A nanobody against a DUF6916 family protein

The target is a DUF6916 family protein from Undibacterium, possibly a single domain of it: MLTMTLPTHPIFLTCINHIFQVQAAANNPIALKLTSVSELRESPASSPTHPIAHFSLIFESDQQEALPQQIYRFDNPTTGLFDMFIVPIGPDPVSRQMRYQAIFN

The starting nanobody, numbered sequentially along its chain, is: QVQLQESGGGLVQAGGSLRLSCAASGYTGIFYFMGWYRQAPGKEREFVAAINIGGSANYADSVKGRFTISRDNAKNTVYLQMNSLKPEDTAVYYCAAVDLGGGQSFYWGQGTQVTVSS

All structures and binding effects described here come from computation, not from experiment.

The first mutant has phenylalanine in place of Gln104, in the nanobody's CDR3, and predicted affinity rises sharply. The glutamine hydrogen-bonds to the backbone of target Phe85 and Ile103 and lies against target Phe85 and Phe104. The new ring rests on target Phe85, Val87, Ala102 and Ile103, and its main chain pairs with that of Ile103. Nonpolar burial, the backbone pairing or both may explain the gain. Elsewhere, binder Tyr32 takes over target Gln69 from Asn52, binder Trp108 reaches target Ile71, and binder Asn58 leaves target Pro68. This mutant becomes the incumbent, the design against which the next is judged.

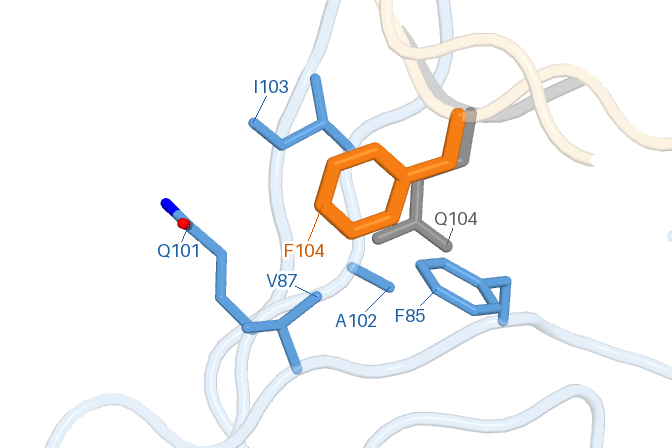
Phenylalanine (orange) in place of Gln104 (gray, old binder overlaid on the new pose), with target Phe85, Val87, Ala102 and Ile103 in blue. In every panel, a dashed line is a polar contact in that particular model; the discussion ignores those that don't recur across predictions.

With aspartate in place of Asn52 in CDR2 and isoleucine in place of Phe106 in CDR3, the next mutant is superior by the score. Residue 52 only grazes target Gln69 in either form. Isoleucine keeps the ring's contacts with target Ile71 and Met84 and exchanges Asp83 for Phe85, while binder Phe33 settles onto target Ile71. A branched aliphatic chain plausibly suits this greasy strand surface, though neither substitution is isolated. Both are carried forward.

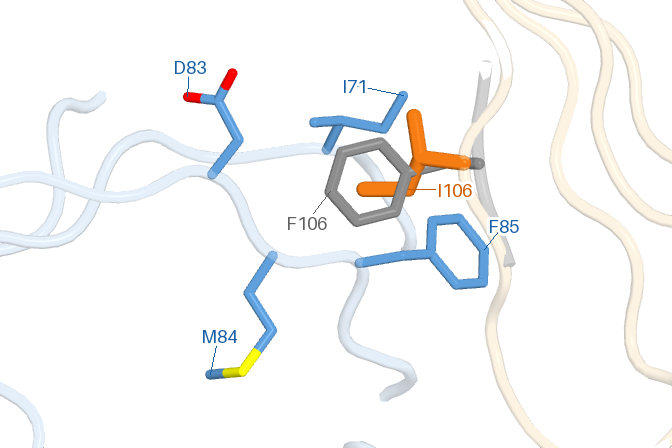
Isoleucine in place of Phe106, beside target Ile71, Asp83, Met84 and Phe85.

Tyrosine in place of Ala96, together with asparagine in place of Gly103, underperforms badly in silico. The original CDR3 residues lie at the margin of contact, alanine by target Ile71 and glycine by target residues 103 to 105. The mutant yields no reliable complex, so crowding or an altered loop shape is only a conjecture.

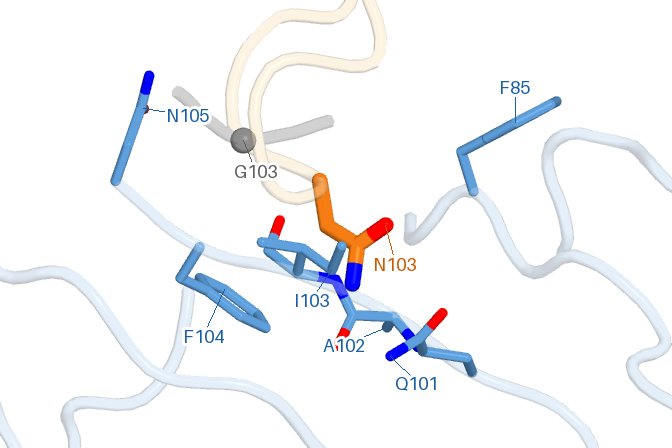
Asparagine in place of Gly103, overlaid on the earlier pose near target Ile103, Phe104 and Asn105.

Aspartate in place of Asn58, in CDR2, leaves the score about where it was. Asparagine brushes target Pro68 and Gln70, and aspartate only Pro68, so the charge probably has little to act on. New hydrogen bonds from binder Asp52 to target Gln69 and from the binder's Gly103 backbone to target Asn105 bring no net benefit. The incumbent stands.

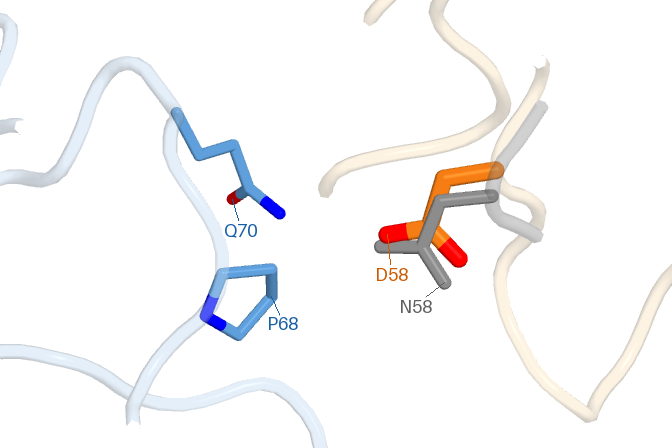
Aspartate in place of Asn58, near target Pro68 and Gln70.

Predicted affinity holds steady with valine in place of Ile106. The shorter chain keeps target Ile71 but no longer reaches Met84 or Phe85, and the backbone of binder Gly101 finds target Asn105. Either the lost packing is worth little or the new hydrogen bond offsets it. Isoleucine is retained.

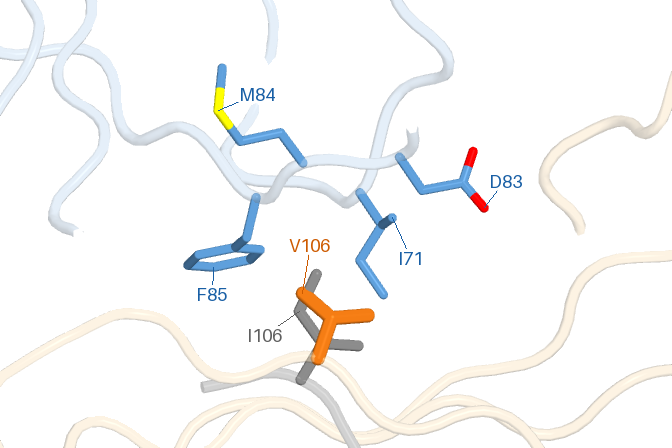
Valine in place of Ile106, with target Ile71, Asp83, Met84 and Phe85.

A mutant combining glutamine in place of Tyr32, serine in place of Gly102 and valine in place of Ile106 is inferior by the score. In CDR1, the tyrosine hydrogen-bonds to target Gln69 and lies against both it and Phe85, whereas glutamine makes no lasting contact. Serine swaps the glycine's backbone bond to target His54 for a bond to Asn105, and valine again touches only Ile71. Since valine alone is tolerated, the lost aromatic ring is a likely cause, although serine may contribute.

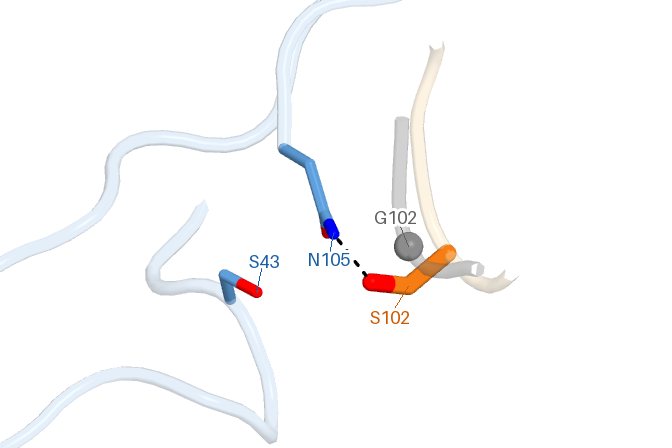
Serine in place of Gly102, with target Ser43 and Asn105.

Predicted affinity falls steeply when CDR3 takes leucine in place of Val98, glutamate in place of Gly103 and tyrosine in place of Ile106. In the incumbent, the valine and isoleucine both cover target Ile71 and Phe85. Enlarging both may overfill that space, and glutamate adds charge to the loop, but with no trustworthy pose the cause cannot be assigned.

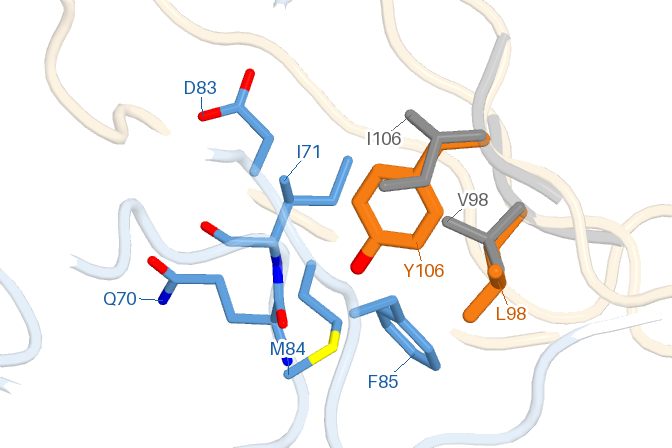
Tyrosine in place of Ile106 and leucine in place of Val98, overlaid on the earlier pose by target Ile71, Met84 and Phe85.

Glycine in place of Asp52, paired with threonine in place of Val98, underperforms in silico. Glycine gives up a faint contact with target Gln69. Threonine stays on target Phe85 but loses Ile71. It has nearly the shape of valine with a hydroxyl replacing a methyl, which suggests that polarity is unwelcome on this patch, though the glycine could share the blame.

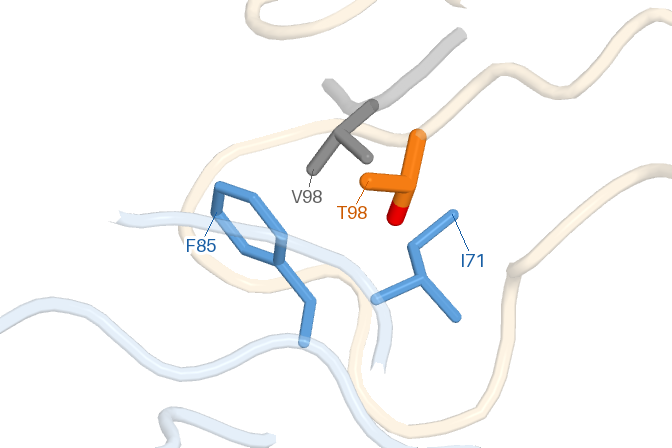
Threonine in place of Val98, beside target Ile71 and Phe85.

The next mutant carries leucine in place of Asp52, isoleucine in place of Val98 and tyrosine in place of Phe104, and its predicted affinity falls. Leucine leans on target Gln69, and isoleucine preserves the valine's contacts. Tyrosine keeps target Phe85 and Ile103 but loses Val87, Ala102 and the backbone pairing, while binder Ile106 slips off target Phe85. The hydroxyl may prevent the ring from seating properly, but the substitutions are not separated.

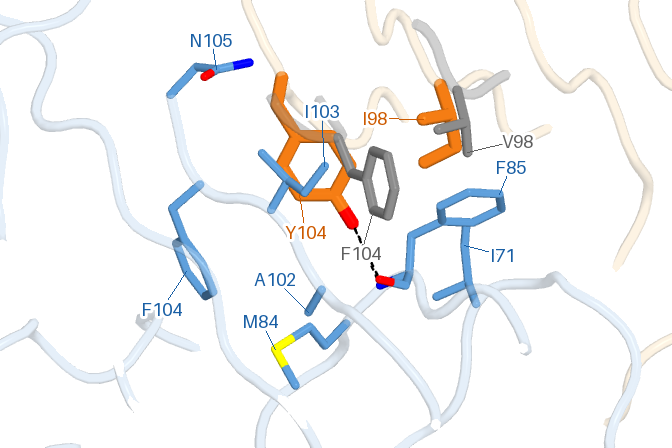
Tyrosine in place of Phe104 and isoleucine in place of Val98, with target Ile71, Phe85, Ala102 and Ile103.

Leucine in place of Gly102 with methionine in place of Gly103 performs on a par with the incumbent in silico. Leucine loses the backbone bond to target His54 and skims Ser43, Ala45 and Ile52, while the methionine backbone bonds to target Asn105. Binder Phe104 moves from target Phe85, Val87 and Ala102 to His54, and binder Leu100 lands on Phe85. The loop apparently accepts these side chains by rearranging, for no net gain, and the glycines stay.

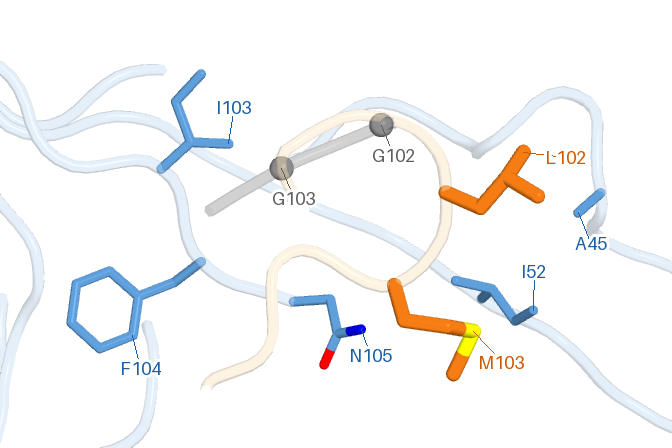
Leucine in place of Gly102 and methionine in place of Gly103, near target Ala45, Ile52 and Asn105.

Methionine in place of Val98, tyrosine in place of Gly102 and threonine in place of Phe104 give a mutant that is inferior by the score. Methionine touches target Phe85 but misses Ile71, and tyrosine reaches out to target Ala45 and Ile52. Threonine shifts to target Phe104 and Asn105, abandoning the ring's site and the main-chain pairing with Ile103. Binder Ile106 also leaves target Phe85. The new peripheral contacts seem a poor exchange for the central ones.

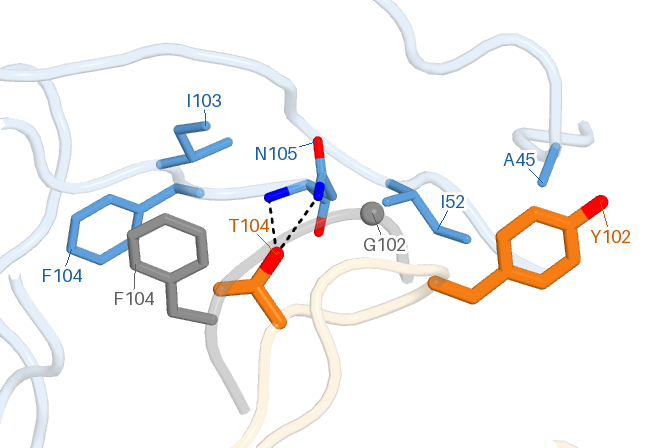
Threonine in place of Phe104 and tyrosine in place of Gly102, with the old binder overlaid on the new pose and target Ala45, Ile52, Phe104 and Asn105.

With threonine in place of Ala57, serine in place of Gly101 and glutamine in place of Phe104, the mutant outperforms the incumbent in silico. Residue 57, in CDR2, stays clear of the target, and serine merely grazes target Asn105. Glutamine gives up target Val87 and Ala102, but it lies on Phe85, hydrogen-bonds to that residue's backbone and keeps the main-chain pairing with Ile103. The starting glutamine lacked that pairing, which may therefore matter more than an aromatic ring. Binder Asp52 also bonds to target Gln69, while Ile106 loses target Phe85. The contacts do not reveal which substitution is responsible, and all three pass into the new incumbent.

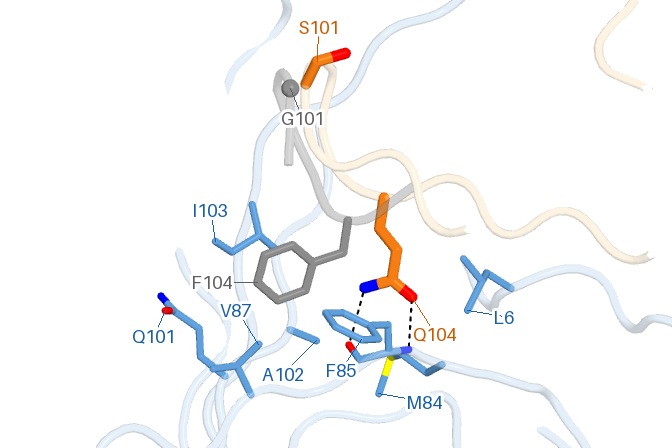
Glutamine in place of Phe104 and serine in place of Gly101, with target Phe85, Val87, Ala102 and Ile103.

Leucine in place of Asp52 and phenylalanine in place of Gln104 produce no appreciable change in predicted affinity. Leucine forfeits the hydrogen bond to target Gln69. The ring regains target Val87 and Ala102, losing the bond to the Phe85 backbone but keeping the pairing with Ile103. Unless the two substitutions cancel, glutamine and phenylalanine serve about equally in this setting. The incumbent is kept.

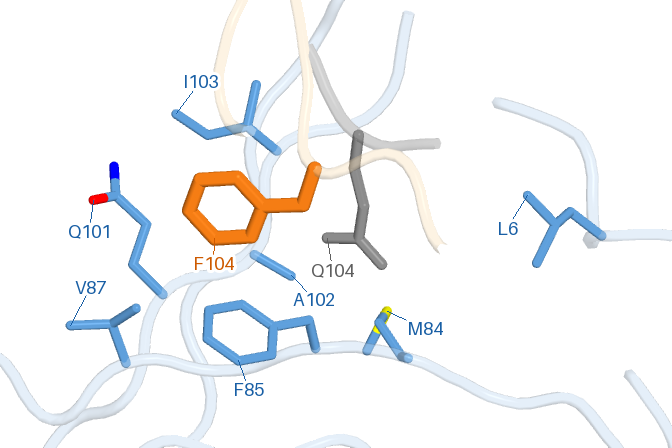
Phenylalanine in place of Gln104, among target Phe85, Val87, Ala102 and Ile103.

The score is essentially unmoved by tyrosine in place of Phe33, in CDR1. Either ring lies across target Gln70, Ile71 and Phe85, and the added hydroxyl finds no partner on the target. The ring itself appears to do the work, and phenylalanine remains.

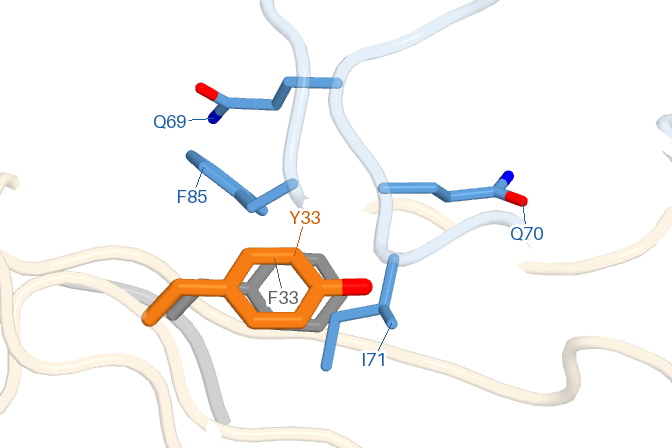
Tyrosine in place of Phe33, with target Gln69, Gln70, Ile71 and Phe85.

Tyrosine in place of Phe33, now joined by glycine in place of Ser101 and phenylalanine in place of Ile106, underperforms in silico. Residues 101 and 106 keep the same target partners as before. Tyr33, however, slides from target Ile71 toward Gln69, and the binder's framework Tyr37 stops resting on Ile71. As the tyrosine is harmless alone, the bulkier residue 106 may be disturbing its neighbors, or the serine may help in a way the contacts do not show.

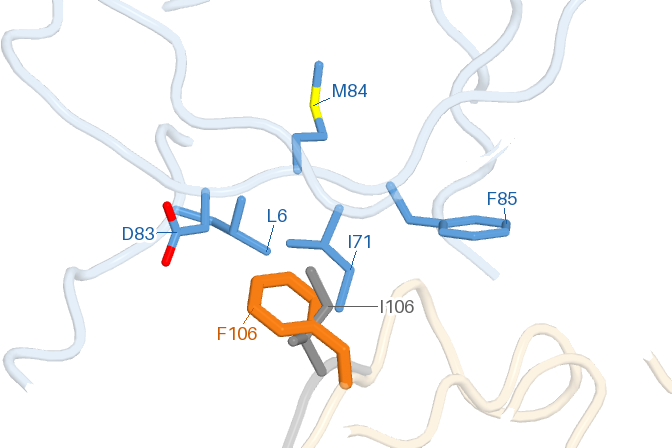
Phenylalanine in place of Ile106, beside target Ile71, Asp83, Met84 and Phe85.

Aspartate in place of Asn58, tried on the present incumbent, is neither superior nor inferior by the score. Both side chains only skirt target Pro68 and Gln70, as befits a position on the rim, and asparagine stays.

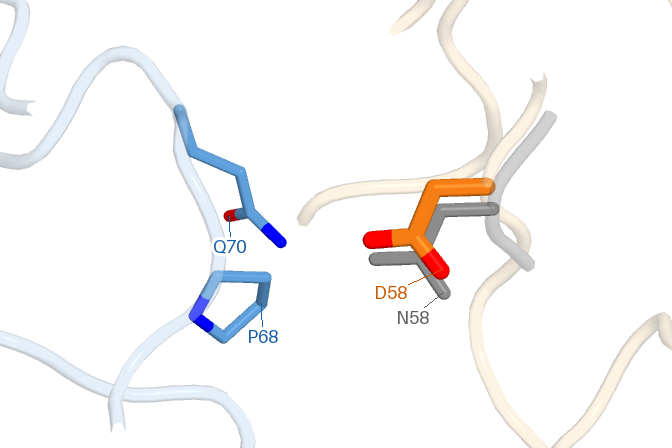
Aspartate in place of Asn58, next to target Pro68 and Gln70.

The best design overall is thus the incumbent with Asp52, Thr57, Ser101 and Ile106, and with Gln104 restored. Its predicted affinity is far above that of the start, although the modelled interface is only moderately certain.

Its sequence is: QVQLQESGGGLVQAGGSLRLSCAASGYTGIFYFMGWYRQAPGKEREFVAAIDIGGSTNYADSVKGRFTISRDNAKNTVYLQMNSLKPEDTAVYYCAAVDLSGGQSIYWGQGTQVTVSS

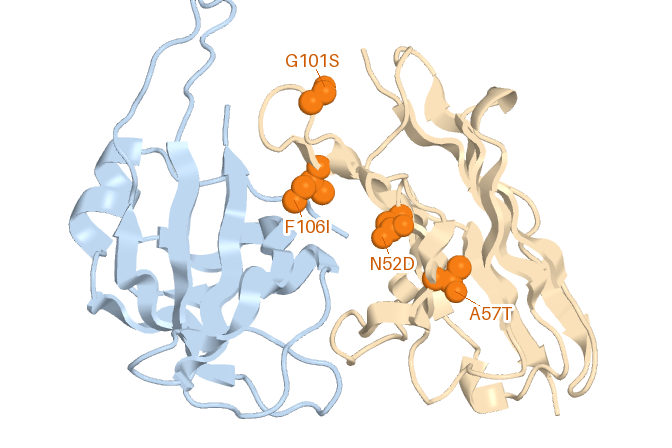
The final complex, with the target pale blue, the binder pale orange and side chains that differ from the start as orange spheres.

The predictions favor a binder that covers target Ile71 and Phe85 with nonpolar side chains and hydrogen-bonds to the exposed strand backbone around them. On the nanobody, this means aromatic rings at 32 and 33, valine at 98, and a compact branched chain, isoleucine or valine, at 106. Position 104 does best with glutamine or phenylalanine, its main chain paired with target Ile103. Asp52 supplies a bond to target Gln69, while 58 accepts an amide or an acid alike. Framework contacts, never varied here, complete the modelled interface: Tyr37 bonds to the backbone of target Ile71, Phe47 lies on target Gln70, Tyr94 meets target Met1, and Arg45 and Trp108 engage target Asp83.

Best avoided, on the evidence of combined substitutions only, are removing the ring at 32, polar or larger residues at 98, tyrosine or threonine at 104, aromatic bulk at 96 or 106, and asparagine or glutamate at 103. Extra contacts at the tip of CDR3 are not predicted to pay when they come at the expense of the grip on target Ile71, Phe85 and Ile103.